# Side-chain substitutions in an antibody against an Amycolatopsis cupin

A surface that mixes amides, charges, exposed backbone and hydrophobic side chains poses a problem of compensation: an antibody must cover the nonpolar parts while replacing the hydrogen bonds that polar groups lose with water. The target here, a cupin domain-containing protein from Amycolatopsis, presents such a surface.

Target sequence: MSLVTLSEAPAIDNNNGFVFRPLAVPSRGSTELAIWQLEVAPGAKSERHTVSKEEVFLLRAGSISIEVGDEAHSPAVGDAVILPPETPLLLSNPGDEPAVLTVCTSRGIEGKLNGMVIAPPWAQ

Starting Fv: VH: EVKLEESGAELVRPGASVTLSCAASGYSINKYQMHWVKQPPVGGLEWIGTLSALFGKTAYNQNFKGRATLTADKSSSTAYMELRSLTSEDSAVYYCTRQYGESPFSGFFNPLAYWGQGTSVTVSS VL: DIQMTQSPSSLSASLGGKVTITCQSSQDIYYLSGWYQHKPGKGPRLLIHYTSKLLPDIPSRFSGSGSGRDYSFSISNLEPEDTATYYCLQMHNGHSTFGAGTKLELK

Co-folded model of the target and the binder:
């Protein structure tokens, strides 16, 4: 099946300001890529962590701060931020409106935090 | 150091309400959901519900929906659970508890790791 | 809502032995959030998270495994202090469910 719809994507809500909606992920038919929508609520802030594979963050709406290593970026809508593998990442929405992103990576990406390796459910 | 300090034991009458408190220190209560868990004298642990203080989001076990209300006071770093229409079946120890780790992984991967000492509630017949 | 079916409800075992406890979810949950030890007069103690990851200071004689709907917890080299009730916990989309518990007694 080649069409996957956002309207049918299950929401994976961490109840702490991050909502993931799998789009083109292996469980929905992809073979090489994992792509999801990410919504980041106003005031939400992630843990500083790393991932095992390259991620690309495309800002679709709102505003977001994305720290890549020691560099902080505030992309405009339509911009992309590239996160290399094994590079510290921190996402935060300091604004008053939700931020909506499309996140693209390779199948099999794992997150690493405090020595733990975790397979994100939204990428499966 | 994360510390959850619960209010003291309660003796209440059937039909009444009780409000339990849980004072959090060592972190901002806005960063993590606060959960509440019932330990009856007989039977197993029962999850009651959760509150995300920053976002005002709650979720409740259906067995407590309509009878339990979870709130928080950010300025005092204190979470509250009001339980209404008490019966003898509500006699139990009640815990406040917080997830292990931080967002975005924490609300999804991380179980309840930090526990208060528990508050004993006795509903007199 | 997700239901967790925990088996057995009680166990009797010998010191130095091994026991296995299982939890089955009513739908795929990708991982089990935790396994807990609970003793009278004390709060629950988290032993294992994310299916198989031991918390700091938890002895390696405790273990967890599983995937999909089927999860297992084992204690080897049983010691007297292992007498307790054990629970699985799942957390999914803001809702949580404990298994019904397994009471472990040592002979």
């Amino acid at each position: 099946m080649s069409l996957v719809t956002l309207s049918e994507a299950p929401a994976i809500d961490n109840n702490n300001g991050f909502v993931f909606r799998p789009l083109a992920v292996p469980s929905r038919g992809s073979t090489e890529l994992a792509i999801w929508q990410l919504e980041v609520a106003p005031g939400a802030k992630s843990e500083r962590h790393t991932v095992s594979k390259e991620e690309v963050f495309l800002l679709r709406a709102g505003s977001i701060s994305i720290e890549v290593g020691d560099e902080a970026h505030s992309p405009a809508v339509g911009d992309a931020v590239i996160l290399p593998p094994e590079t510290p990442l921190l996402l935060s929405n300091p604004g008053d409106e939700p931020a909506v992103l499309t996140v693209c990576t390779s199948r099999g990406i794992e997150g690493k935090l405090n020595g733990m390796v975790i397979a994100p459910p939204w990428a499966q | 150091e994360v510390k959850l300090e619960e209010s003291g034991a309660e003796l209440v009458r059937p039909g009444a309400s009780v409000t339990l408190s849980c004072a959090a220190s060592g972190y901002s209560i806005n960063k993590y959901q606060m959960h509440w868990v019932k330990q009856p004298p007989v039977g197993g642990l029962e999850w009651i519900g959760t509150l995300s203080a920053l976002f005002g989001k709650t979720a409740y076990n259906q067995n407590f929906k309509g009878r339990a209300t979870l709130t928080a006071d950010k300025s005092s770093s204190t979470a509250y659970m009001e339980l209404r229409s008490l019966t003898s079946e509500d006699s139990a120890v009640y815990y406040c508890t917080r997830q292990y780790g931080e967002s975005p992984f924490s609300g999804f991967f991380n179980p309840l790791a930090y526990w208060g000492q528990g508050t004993s509630v006795t509903v007199s017949s | 809502d997700i239901q967790m079916t925990q088996s057995p409800s009680s166990l009797s075992a010998s010191l130095g032995g091994k026991v296995t406890i299982t939890c089955q979810s009513s739908q795929d949950i990708y991982y089990l959030s935790g396994w807990y030890q609970h003793k009278p007069g004390k709060g629950p103690r988290l032993l294992i998270h994310y299916t198989s990851k031991l918390l700091p200071d938890i002895p390696s004689r405790f273990s967890g495994s599983g995937s999909g709907r089927d999860y297992s917890f084992s204690i080897s080299n049983l010691e007297p202090e292992d007498t307790a009730t054990y629970y699985c916990l799942q957390m999914h989309n803001g809702h949580s469910t404990f298994g019904a518990g397994t009471k472990l007694e040592l002979k």

Every structure and effect described is a prediction, and no binding measurement contributes. HC and LC mark the antibody's heavy and light chains, each numbered sequentially; residues without a prefix belong to the target. Each variant is built on, and compared with, the incumbent, the best design so far.

## HC S52L + HC F105R + HC F108V

HC S52 hydrogen-bonds to the N15 backbone. In CDR-H3, HC F105 touches E47, H49 and W122, and HC F108 touches I12 and W122. The variant ranks far worse, and no reliable complex emerges. Losing a hydroxyl and both rings beside W122 is a plausible cause, though the effects cannot be separated.

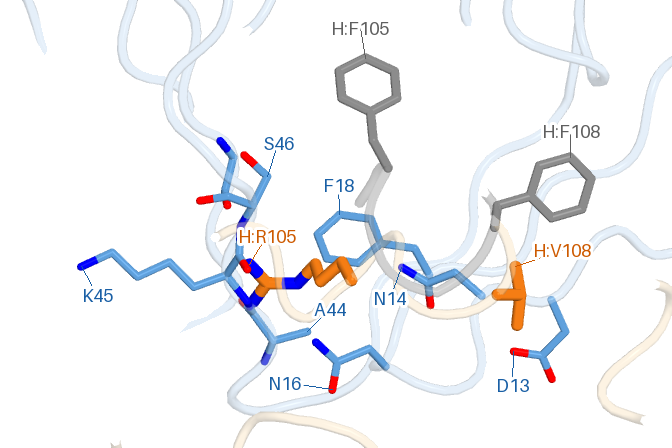
HC F105R + HC F108V overlaid on the earlier pose near N14, N16 and F18, with old side chains gray, new ones orange and target residues blue. Each close-up shows one of several predicted models, with close polar atoms joined by dashes; the description keeps to bonds found in a majority of the models.

## LC G94L

LC G94, in CDR-L3, only grazes N15. Predicted binding is far stronger with leucine, and this variant becomes the incumbent. The new side chain packs against N15, while HC P104 gains G111, K112 and L113. Leucine probably fills space that glycine leaves empty and may help seat CDR-H3 indirectly.

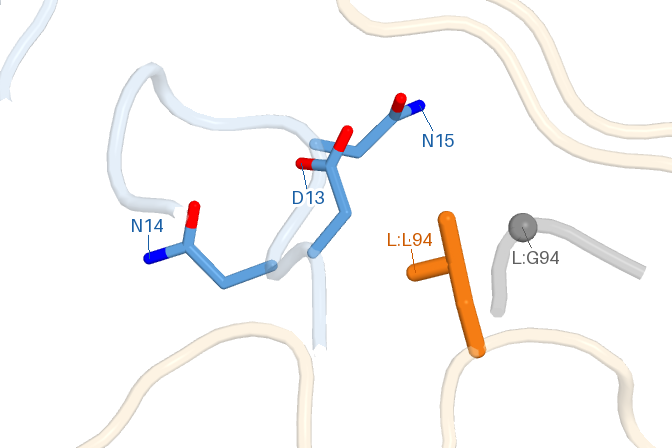
LC G94L beside D13, N14 and N15.

## HC F55L + LC K53Y + LC N93I

HC F55 rests on N16, G17 and A44, LC K53 brushes G115 and M116, and LC N93 has no lasting contact. The combination ranks better and is carried forward. LC Y53 packs on M116 and hydrogen-bonds to the V117 backbone, suiting a strand that offers both nonpolar surface and polar backbone. HC L55 keeps N16 and G17, and LC I93 just reaches N15. Elsewhere, HC Y32 bonds to E47 and HC L54 covers G43 and A44, although HC S52 and HC S106 lose hydrogen bonds. No single substitution can claim the gain.

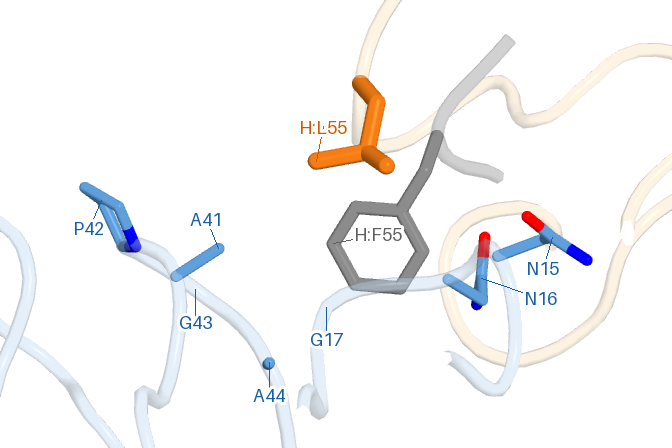
HC F55L with N16, G17 and A44.

## HC E102K + HC F109T

HC E102 hydrogen-bonds to N114, whereas HC F109 has no persistent partner in the incumbent. The pair is predicted to impair binding. The lysine only skims L113, N114 and M116, the threonine meets N16, and HC S103 and HC P104 leave M116. Replacing an acceptor with a donor may loosen this side of the loop.

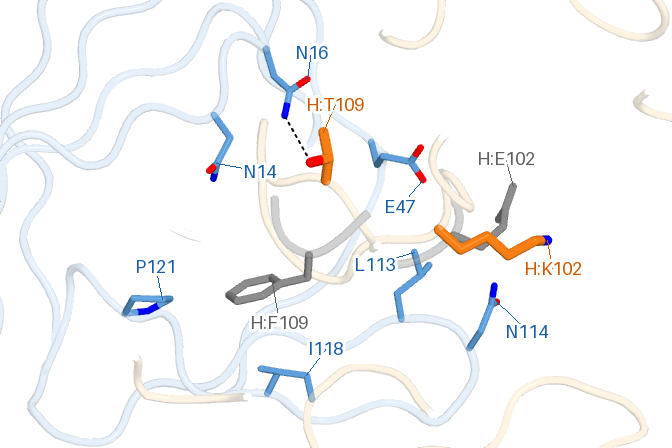
HC E102K + HC F109T with N16, L113 and N114.

## HC K31Y + LC Y53W

HC K31 bonds through its backbone to N16 and also to the S46 backbone; LC Y53 engages M116 and V117. The calculation strongly disfavors the variant and finds no dependable pose. Either bulkier residue might crowd the interface, but there are no contacts from which to judge.

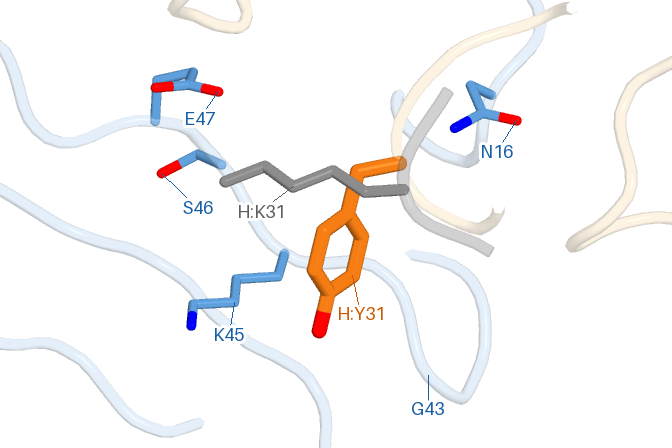
HC K31Y near N16, S46 and E47.

## HC P104T + HC F108K + LC Y50L

HC P104 lies against H49, G111 through L113, M116 and I118. HC F108 spans I12 through N14, P121 and W122, and LC Y50 covers M116 and I118. This variant is predicted to bind worse, and the antibody shifts. The leucine keeps both partners, but the threonine only grazes the region around F18 and S46, and the lysine contacts just I118. Polar replacements probably suit these largely nonpolar contacts poorly.

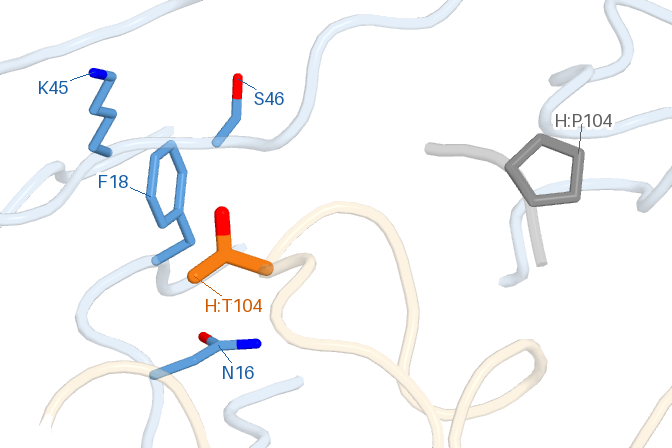
HC P104T near N16, F18, K45 and S46, with the old binder overlaid on the new pose.

## HC Y32F + HC L54M

HC Y32 hydrogen-bonds to E47, and HC L54 sits on G43 and A44. Predicted binding is weaker. Phenylalanine, lacking the hydroxyl, makes no stable contact, and methionine retains only G43. The missing donor to a carboxylate is a likely cost, though the lost A44 contact may also matter.

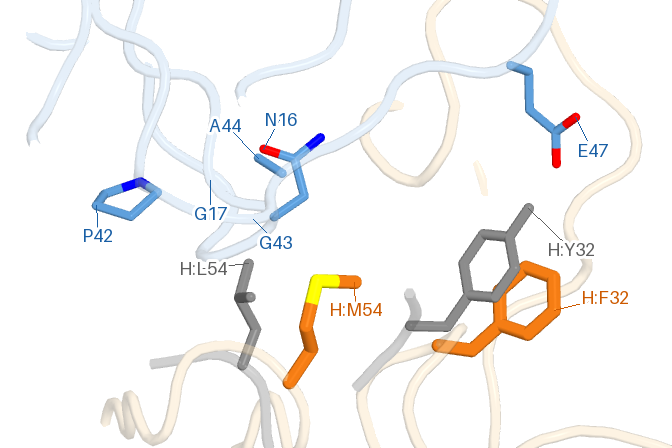
HC Y32F + HC L54M with G43, A44 and E47.

## HC N30G + HC P104Y + HC F105Y

The HC N30 backbone bonds to N16, HC P104 occupies the G111 to I118 patch, and HC F105 touches H49, G111, I118, P120 and W122. The variant ranks far worse. In an altered pose, the glycine disengages, HC Y104 moves toward F18, F20 and L91, and HC Y105 keeps W122 but loses G111 and I118. Tyrosine may not fit where proline sits, and its new contacts apparently do not compensate.

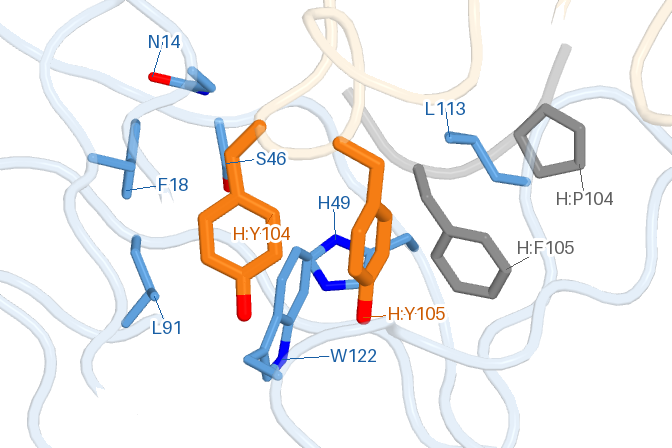
HC P104Y + HC F105Y with F18, H49, L91 and W122, the old binder overlaid on the new pose.

## HC F108H + LC Y53I

HC F108 bridges the I12 loop and W122, while LC Y53 holds M116 and the V117 backbone. Together these substitutions are predicted to impair binding severely. Histidine abandons those partners for a hydrogen bond to N16, and isoleucine, unable to bond through its side chain, barely reaches V117 and I118. Two useful anchors seem to be lost at once.

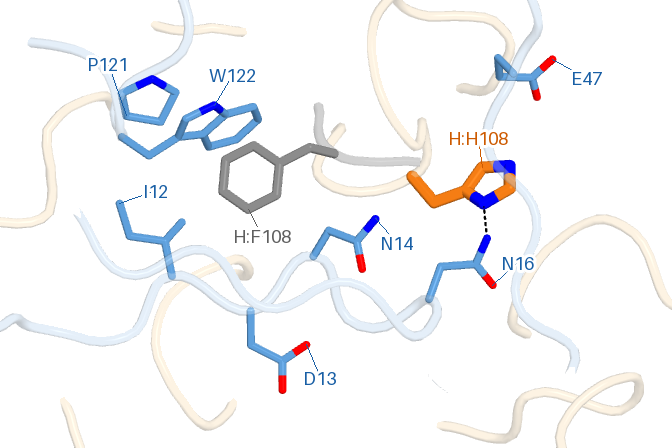
HC F108H with I12, N16, P121 and W122.

## HC K31P + LC L94F

HC K31 bonds to N16 and S46, and LC L94 packs against N15. The variant is predicted to bind far worse. The antibody repositions, with proline only brushing N15 through G17 and phenylalanine lying on D13. Proline has no backbone NH and may distort CDR-H1, while the ring may be too large for leucine's place.

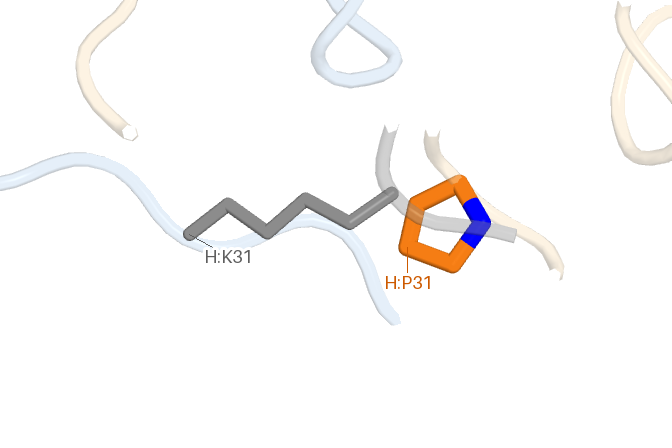
HC K31P, with the old binder overlaid on the new pose and no target residue near enough to draw.

## HC Q33R + HC L55N

HC Q33 contacts N15 and N16, and HC L55 contacts N16 and G17. The calculation disfavors the pair. Arginine keeps both partners and adds a bond to the N15 backbone, whereas asparagine scarcely meets G17. Lost packing, or the cost of burying a charge, may outweigh the new bond.

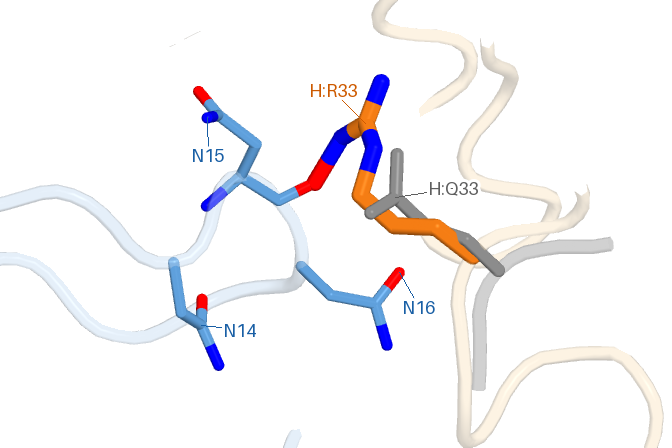
HC Q33R beside N14, N15 and N16.

## HC Q99G + HC G107P

HC Q99 has no consistent target contact, and HC G107 lightly touches N14 and E47. This variant is predicted to improve binding and replaces the incumbent. Proline packs on N16 and F18, and HC K57 gains N15. The proline ring may add surface while stiffening CDR-H3, although the glycine, still out of contact, could also affect loop shape.

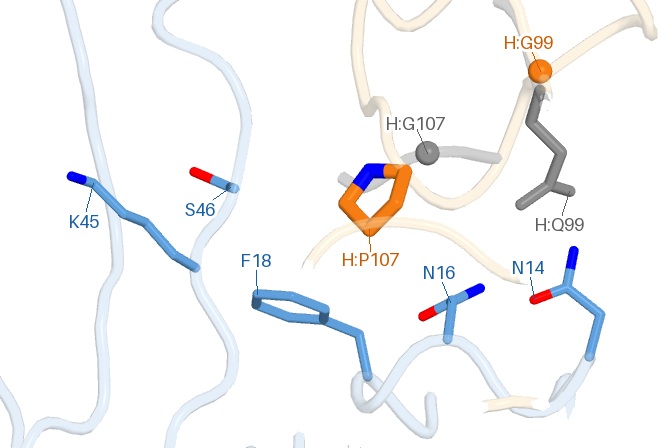
HC Q99G + HC G107P with N14, N16 and F18.

## HC L54Y + HC F109S + LC S96Y

HC L54 covers G43 and A44, HC F109 now rests on I118 and P121, and LC S96 has no steady partner. The variant ranks worse. LC Y96 hydrogen-bonds to N14, but the pose moves, HC Y54 disengages and the serine only grazes N14. HC K31 and HC Y32 also release E47. The new polar bonds apparently fail to repay these losses.

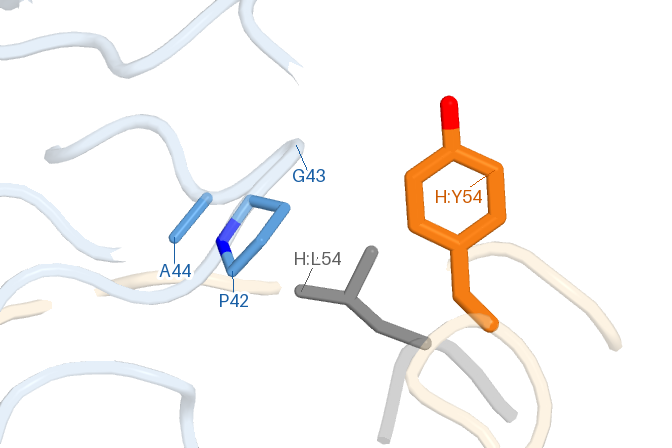
HC L54Y near P42, G43 and A44.

## HC P104A + LC L55Q

HC P104 packs on G111 through L113, M116 and I118, while LC L55 makes no regular contact. Predicted binding is far weaker. The glutamine remains unengaged, and in a shifted pose the alanine lies by F18, S46 and E47. As with threonine and tyrosine, the original patch is vacated, suggesting that proline's shape matters, though it is never changed alone.

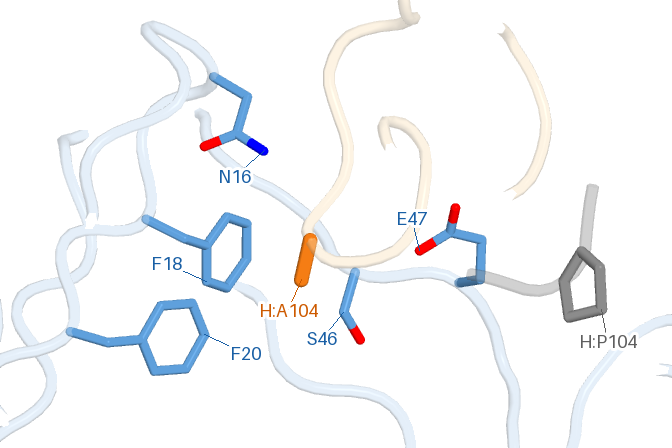
HC P104A near F18, S46 and E47, with the old binder overlaid on the new pose.

## What the site asks of a binder

The best design carries HC F55L + HC Q99G + HC G107P + LC K53Y + LC N93I + LC G94L. It ranks far better than the start, with a confidently modelled interface.

Final Fv: VH: EVKLEESGAELVRPGASVTLSCAASGYSINKYQMHWVKQPPVGGLEWIGTLSALLGKTAYNQNFKGRATLTADKSSSTAYMELRSLTSEDSAVYYCTRGYGESPFSPFFNPLAYWGQGTSVTVSS VL: DIQMTQSPSSLSASLGGKVTITCQSSQDIYYLSGWYQHKPGKGPRLLIHYTSYLLPDIPSRFSGSGSGRDYSFSISNLEPEDTATYYCLQMHILHSTFGAGTKLELK

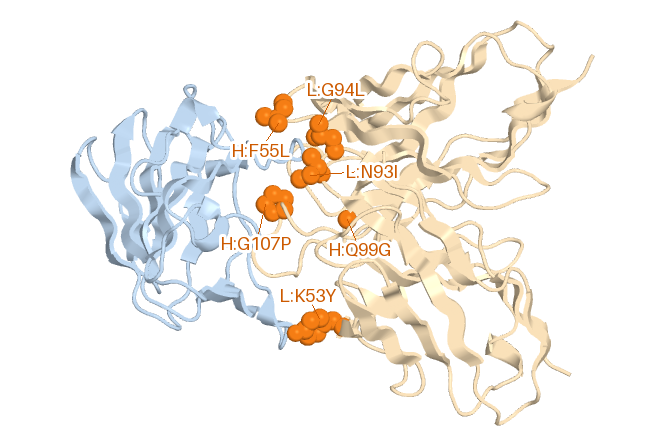
The final complex, with the target pale blue, the binder pale orange and substituted side chains as orange spheres.

The predictions favor a nonpolar CDR-H3 core: proline at HC 104 against L113, M116 and I118, phenylalanines at HC 105 and HC 108 beside W122, another at HC 109 on I118 and P121, and proline at HC 107 against N16 and F18. Around this core they favor leucine at LC 94 on N14 and N15, the only gain traced to one substitution, and leucines at HC 54 and HC 55 over G43, A44 and G17. The preferred polar contacts come from HC K31 and HC Y32 at E47, and from LC Y53 at the V117 backbone.

The calculations disfavor variants that replace HC P104, put polar or small residues in place of the CDR-H3 phenylalanines, or introduce larger rings at HC 54, LC 53 or LC 94, although all these changes come in combinations. New hydrogen bonds are not predicted to rescue a design that gives up its established packing.